# A minibinder on the β-sheet of a 4'-phosphopantetheinyl transferase domain

The binder covered a broad stretch of β-strands on its target, a 4'-phosphopantetheinyl transferase domain-containing protein from Eubacteriales. A short strand near the N-terminus of the 70-residue minibinder paired with one target strand, while its three helices lay across the neighbouring sheet and an adjoining turn.

Target sequence: MTGIDVADVNRIERLLKYNPTFLDSLFCAEEKEYLALRGNNPETIAEFLSLKEAALKALDAREKSDGYSLVEVRVLPNGRHGLVLKGEFRDKKVSASIFHTENNAVAVAETAEN

Starting binder: DEYIVDVPPADSPEEGINIMASYIKSESKRARRSIKDALRRLLEELDDDDESDRRIKRYIRKVLKKVDSN

The two are predicted to dock like this:
């Protein structure tokens, strides 16, 4: 099953201005620690969010209230990213890819359905 | 325990297009079809009157073209 998400960098930048606590609803402590290390750069936030949303859509989990805690992004020592599945999804497999435009991050995720 | 994602530089959209095309080509025949269909659906949902959406559509078309080339 395939999920796709488009995250808008300008919208994220506006949210950071008006209500930076939106990060608390979307990201775990480890994700927020990395994002803060990058200065809460809206491009990096869009990266993380689009990957999480695409993965949740591929898992058919877009309506779960705790979904954002079930898919987490990690940055590995070599700078590459990891998608970590937790809870009821811990035994699932997800693959993903991402590209950027000036104003958006666009992520695709696929599950080995069944 | 985790899937490794190659994240292209934000200022290199052509590298990101190439990475995504390679990713799609590396998937099974069934997964590749599913991903391509999802990308085509996104093309239909994006707004031609919005400049950002037009850029996304252009990049998606480039990805799909590269997936279909040898």

All structures, and every verdict on whether an edit helped, hurt or preserved binding, came from computation rather than measurement. Each round edited the incumbent, the best design so far.

## The paired strand and the helical face

Round 1 tried Y3F + I19L + Y23V, and the predicted interface was far worse than the incumbent's. Binder Tyr3 had paired with target Leu83, Ile19 had grazed Ser97, and Tyr23 had lain across Ser95 to Ser97, hydrogen-bonding to Ser95. No reliable pose emerged, and no single edit could be blamed.

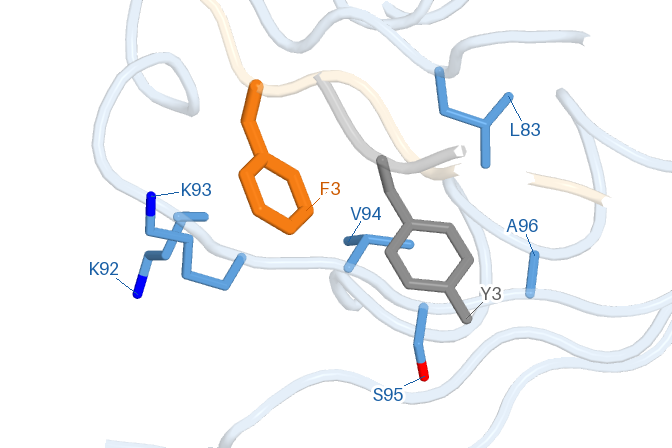
Y3F overlaid on the earlier pose near target Leu83 and Val94 to Ala96, with the old side chain gray, the new one orange and target residues blue. Each close-up shows one of several predicted models, with close polar atoms joined by dashes; only those that persist from model to model count as bonds in the text.

With I4L, in round 2, the binder was predicted to bind far less strongly. Ile4, on its strand, had rested against target Leu76 and Arg80. The variant could not be placed confidently; perhaps the strand needed a β-branched side chain.

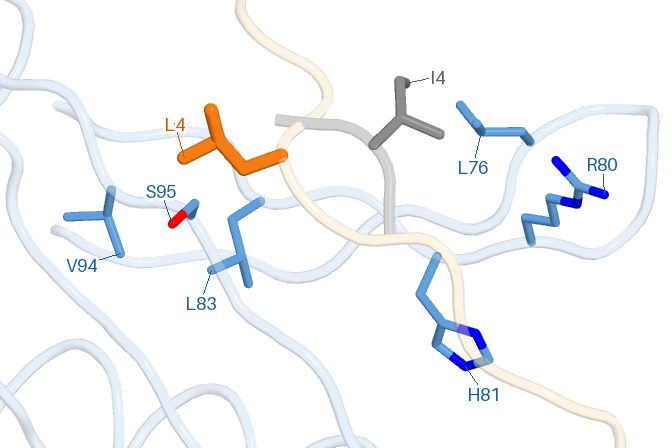
I4L near target Leu76, Arg80 and His81.

S34L, in round 3, was a large predicted loss. Leucine removed the second-helix hydroxyl that had hydrogen-bonded to target Thr2, and the pose became uncertain. This spot may have suited something small and polar.

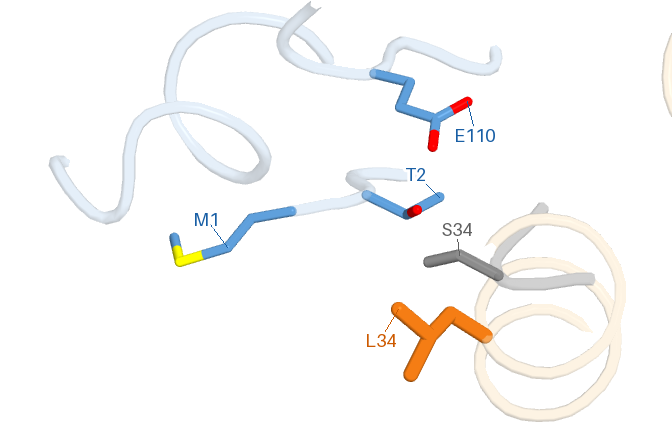
S34L near target Met1, Thr2 and Glu110.

Round 4's I60F gave a much poorer modelled interface. Ile60, in the third helix, had touched target Phe99; the phenylalanine met Val106 instead. The binder shifted and lost Tyr3's pairing with target Leu83, suggesting the ring did not fit the original arrangement.

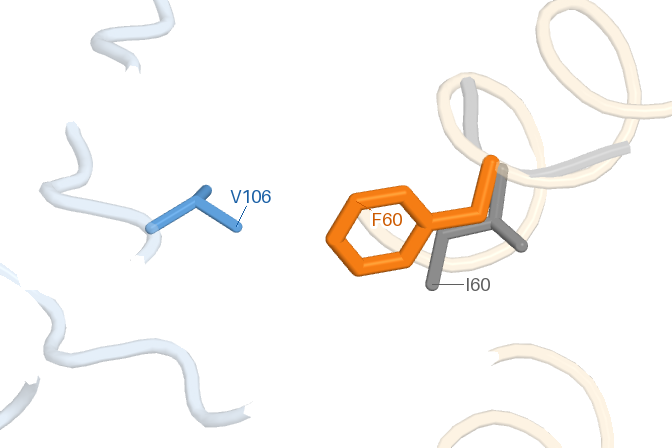
I60F near target Val106, with the old binder laid onto the new pose.

In round 5, E2F + I4M + P9I was expected to weaken binding greatly. Binder Glu2 had touched target Val84, Ile4 had met Leu76 and Arg80, and Pro9 had only brushed His100. Without a dependable pose, the cause stayed unresolved.

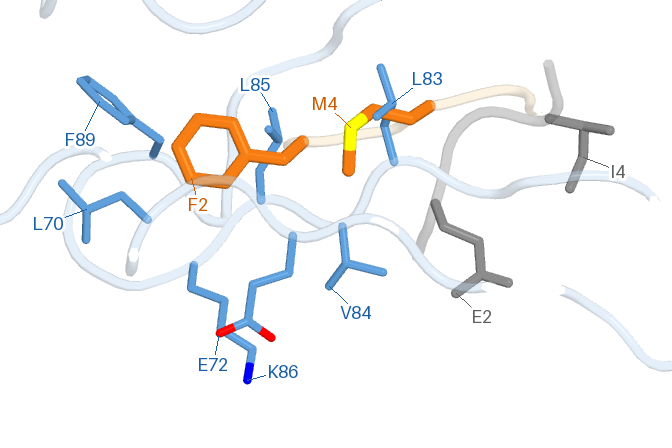
E2F and I4M overlaid on the earlier pose near target Leu83, Val84 and Leu85.

Round 6, I4N + A38L + I56Y, was a heavy computed loss. It made binder position 4 polar and added bulk where Ala38 had met target Thr2 and Ile4, and where Ile56 had met Asn104 and Val106. Crowding was plausible, but there was no trustworthy complex to inspect.

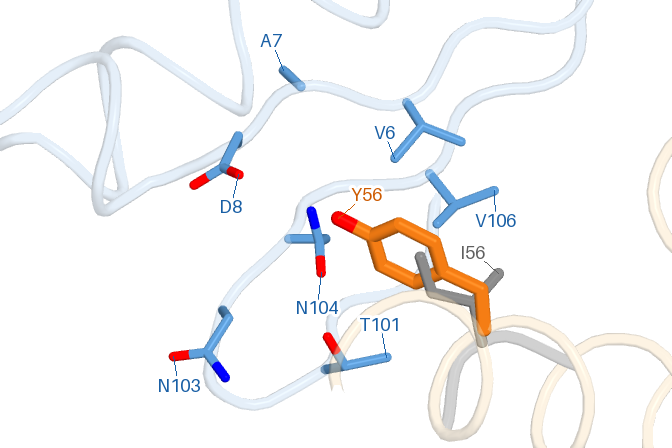
I56Y overlaid on the earlier pose near target Val6, Asn104 and Val106.

## The loop after the strand and the centre of the sheet

For P8Y + A10Y + Y23L, in round 7, the predicted interface was far worse. Binder Pro8 had sat on target Ile98 and His100, with Ala10 skimming His100. In a different pose, both new tyrosines made backbone hydrogen bonds to target Ile98, while Leu23 met Glu110 in place of Tyr23's patch around Ser95. The new pairing apparently did not repay what was lost.

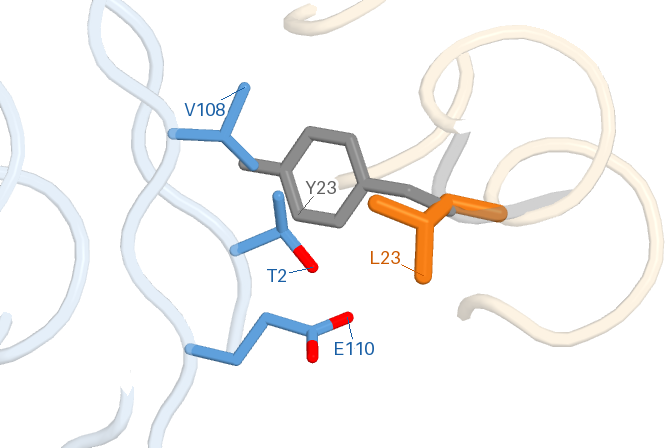
Y23L near target Thr2, Val108 and Glu110, with the old binder laid onto the new pose.

Given I35V in round 8, the binder was predicted to bind less strongly. Ile35, in the second helix, had contacted target Thr2 and Glu110, with a backbone hydrogen bond to Thr2. Valine met target Ile4 in another pose, so the missing methyl group may have helped seat the helix.

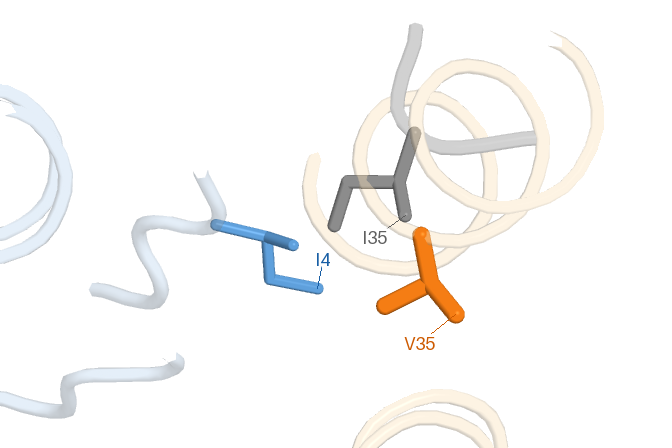
I35V near target Ile4, with the old binder laid onto the new pose.

D6E, in round 9, was a large predicted loss. Binder Asp6 had formed a salt bridge with target Arg80; glutamate merely leaned on Arg80 and Leu76. Binder Val7 gained a backbone bond to His81 while Tyr3 lost its own to Leu83. Although the charge was kept, the extra length seemed to disturb the strand pairing.

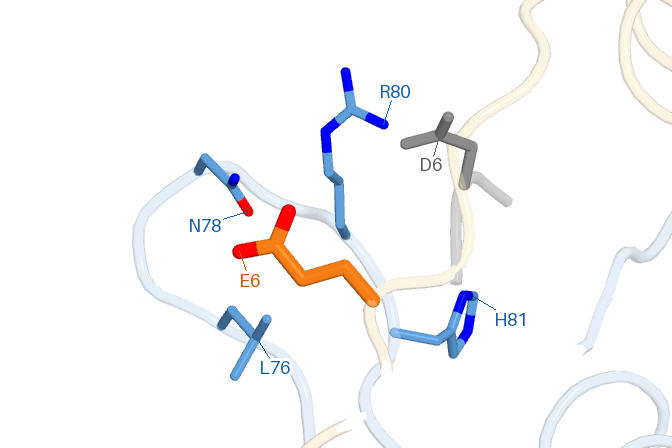
D6E near target Leu76, Arg80 and His81, with the old binder laid onto the new pose.

Round 10's Y23W gave a better modelled interface and became the incumbent. Like tyrosine, this first-helix tryptophan hydrogen-bonded to target Ser95 and covered Ser95 to Ser97 and Val108, but it also reached Ala109 and Glu110. The broader ring probably outweighed the loss of a hydrogen bond to Ser95's backbone and of packing by binder Ile35 on Thr2 and Val63 on Phe99.

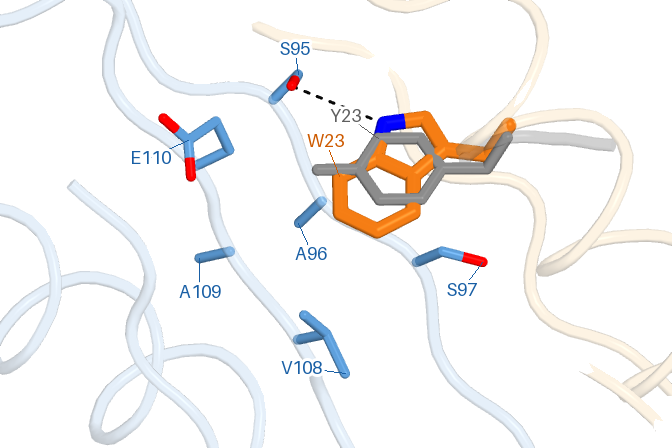
Y23W near target Ser95 to Ser97 and Val108 to Glu110.

With D6G, in round 11, binding was expected to weaken. Glycine gave up the salt bridge and scarcely reached target Arg80. Together with D6E, this suggested that both aspartate's charge and its length mattered.

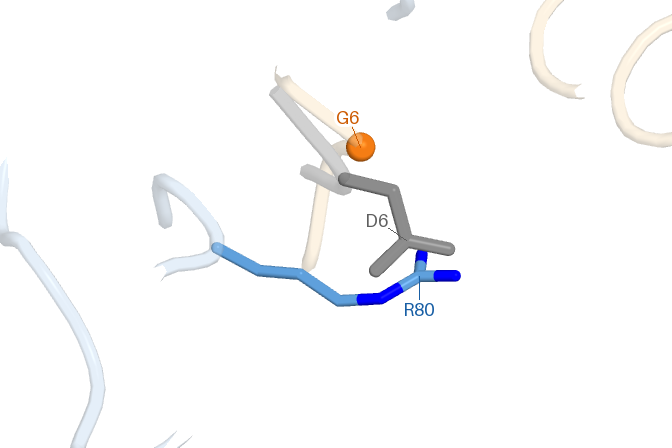
D6G near target Arg80.

P13E, in round 12, was binding-neutral in the prediction and was not kept. Pro13, in the first helix, had only grazed target His100, and glutamate found no steady partner, as might be expected at the rim.

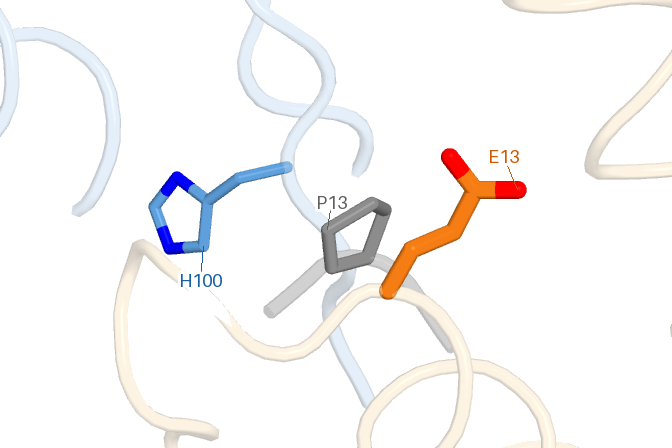
P13E near target His100.

For round 13's E2D + Y3F + I4V, the computed interface roughly equalled the incumbent's, which stayed. Binder Asp2 loosened its contact with target Val84, and Phe3 kept the Leu83 pairing and Val94 but left Ser95 and Ala96. Val4 still met Leu76 and Arg80, consistent with a preference for β-branching.

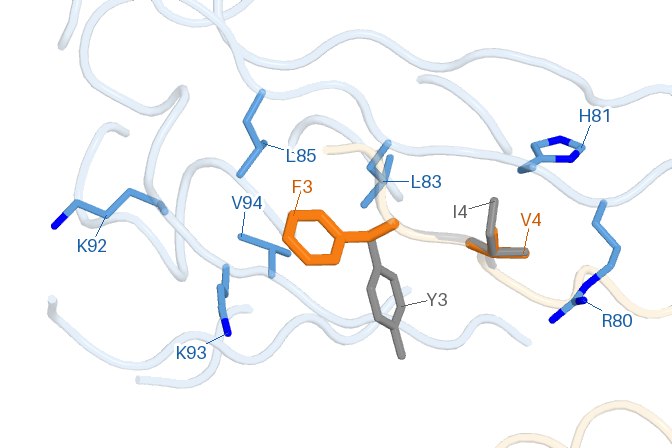
Y3F and I4V near target Arg80, Leu83 and Val94.

## The third helix and the margins of the interface

With V7I + S52D + R55Q, in round 14, the binder was predicted to bind more strongly, and it became the incumbent. In the loop, Ile7 kept target His81 but let go of Glu47 and Ile98. In the third helix, Asp52 retained serine's hydrogen bond to target Asn103 and added packing there. Gln55 exchanged arginine's salt bridge with Glu102 for a bond to its backbone and contact with Thr101. A closer fit to this turn may have helped, but no edit could be credited alone.

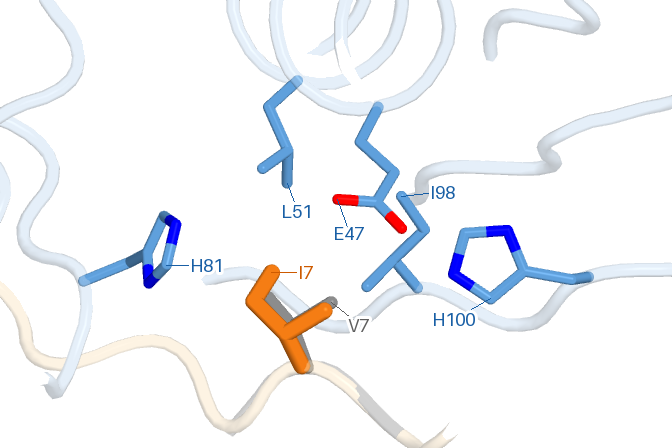
V7I near target Glu47, His81 and Ile98.

I56V, in round 15, was predicted to be neutral and was set aside. Valine held the same target partners, Asn104 and Val106, so the extra methyl seemed dispensable, even though binder Ser34 lost a backbone bond to Thr2.

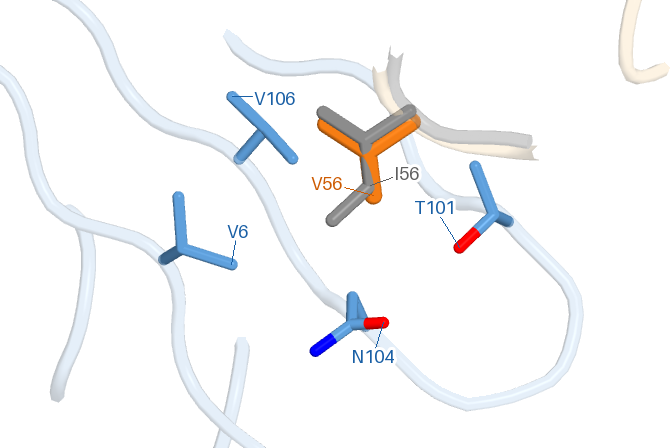
I56V near target Asn104 and Val106.

Round 16's Y3V + G16I + S34H gave a worse modelled interface. Binder Val3 kept the Leu83 pairing but left target Ser95 and Ala96, while Ile16 gained packing on Phe99. His34 forfeited both of serine's hydrogen bonds to Thr2, echoing S34L, though its share of the decline was not isolated.

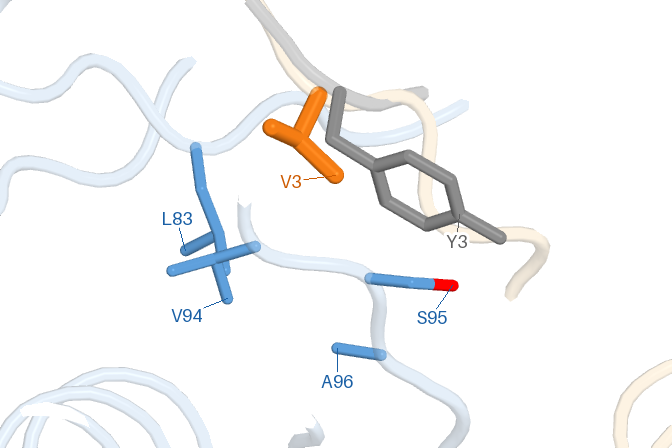
Y3V near target Leu83 and Val94 to Ala96.

In round 17, M20Y + W23Y + Q55E was expected to weaken binding sharply. It replaced flexible binder Met20, which had spanned target Ser97 to Phe99 and Val108, undid the tryptophan, and put an acid near target Glu102. Any of these might have contributed, since no convincing pose was found.

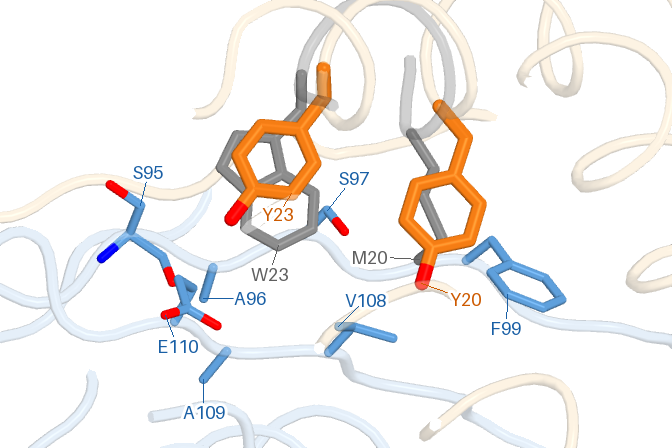
M20Y and W23Y near target Ser95 to Ser97, Phe99 and Val108 to Glu110.

Q55L, in round 18, was neutral for predicted binding and was not adopted. Leucine kept the contact with target Thr101 without bonding to the Glu102 backbone, suggesting that bond was not essential.

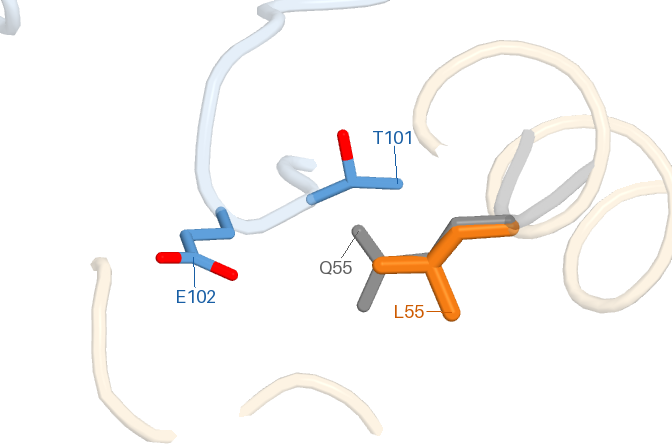
Q55L near target Thr101 and Glu102.

For Y59H, in round 19, the predicted interface was about equal, and the incumbent stayed. The smaller ring kept target Phe99 and Thr101 but lost His100, while binder Gln55 gained a hydrogen bond to Glu102, possibly compensating.

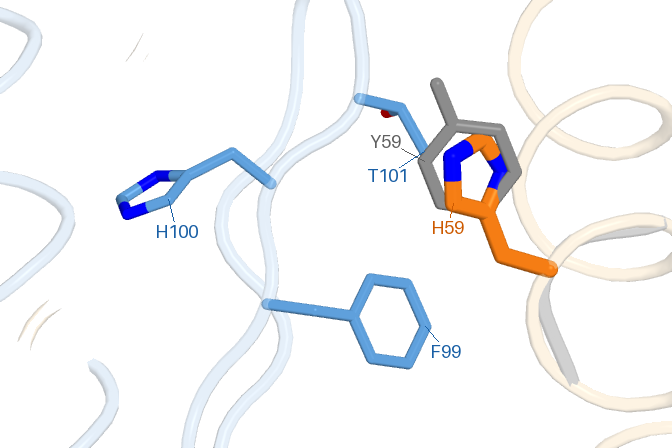
Y59H near target Phe99, His100 and Thr101.

## What this surface asked of a binder

The best design came from round 14 and carried V7I + Y23W + S52D + R55Q. Its modelled interface was confident and far better than the starting one.

Final binder: DEYIVDIPPADSPEEGINIMASWIKSESKRARRSIKDALRRLLEELDDDDEDDRQIKRYIRKVLKKVDSN

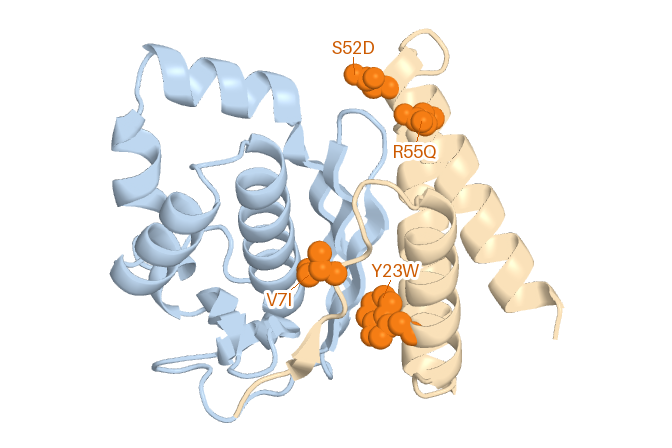
The final complex, with the target pale blue, the binder pale orange and side chains that differ from the start as orange spheres.

The predictions favored a binder strand paired through positions 3 and 5 with target Leu83 and His81, an aromatic tyrosine or phenylalanine at 3, a β-branched residue at 4, and aspartate at 6 for target Arg80. Over the sheet, they favored tryptophan at 23, spanning target Ser95 to Glu110's neighbouring strand, with Met20 retained beside it. Small, polar Ser34 and full-length Ile35 suited target Thr2, and Ile60 suited Phe99. Asp52 and Gln55, along the target's turn, were favored only as a set with Ile7.

Binder positions 13, 55, 56 and 59 each accepted a substitution without predicted gain. The edits to avoid were leucine at 4, lengthening or removing the acid at 6, bulk at 34 or 60, and shortening 35, since these tended to cost a hydrogen bond, the salt bridge or the modelled pose itself.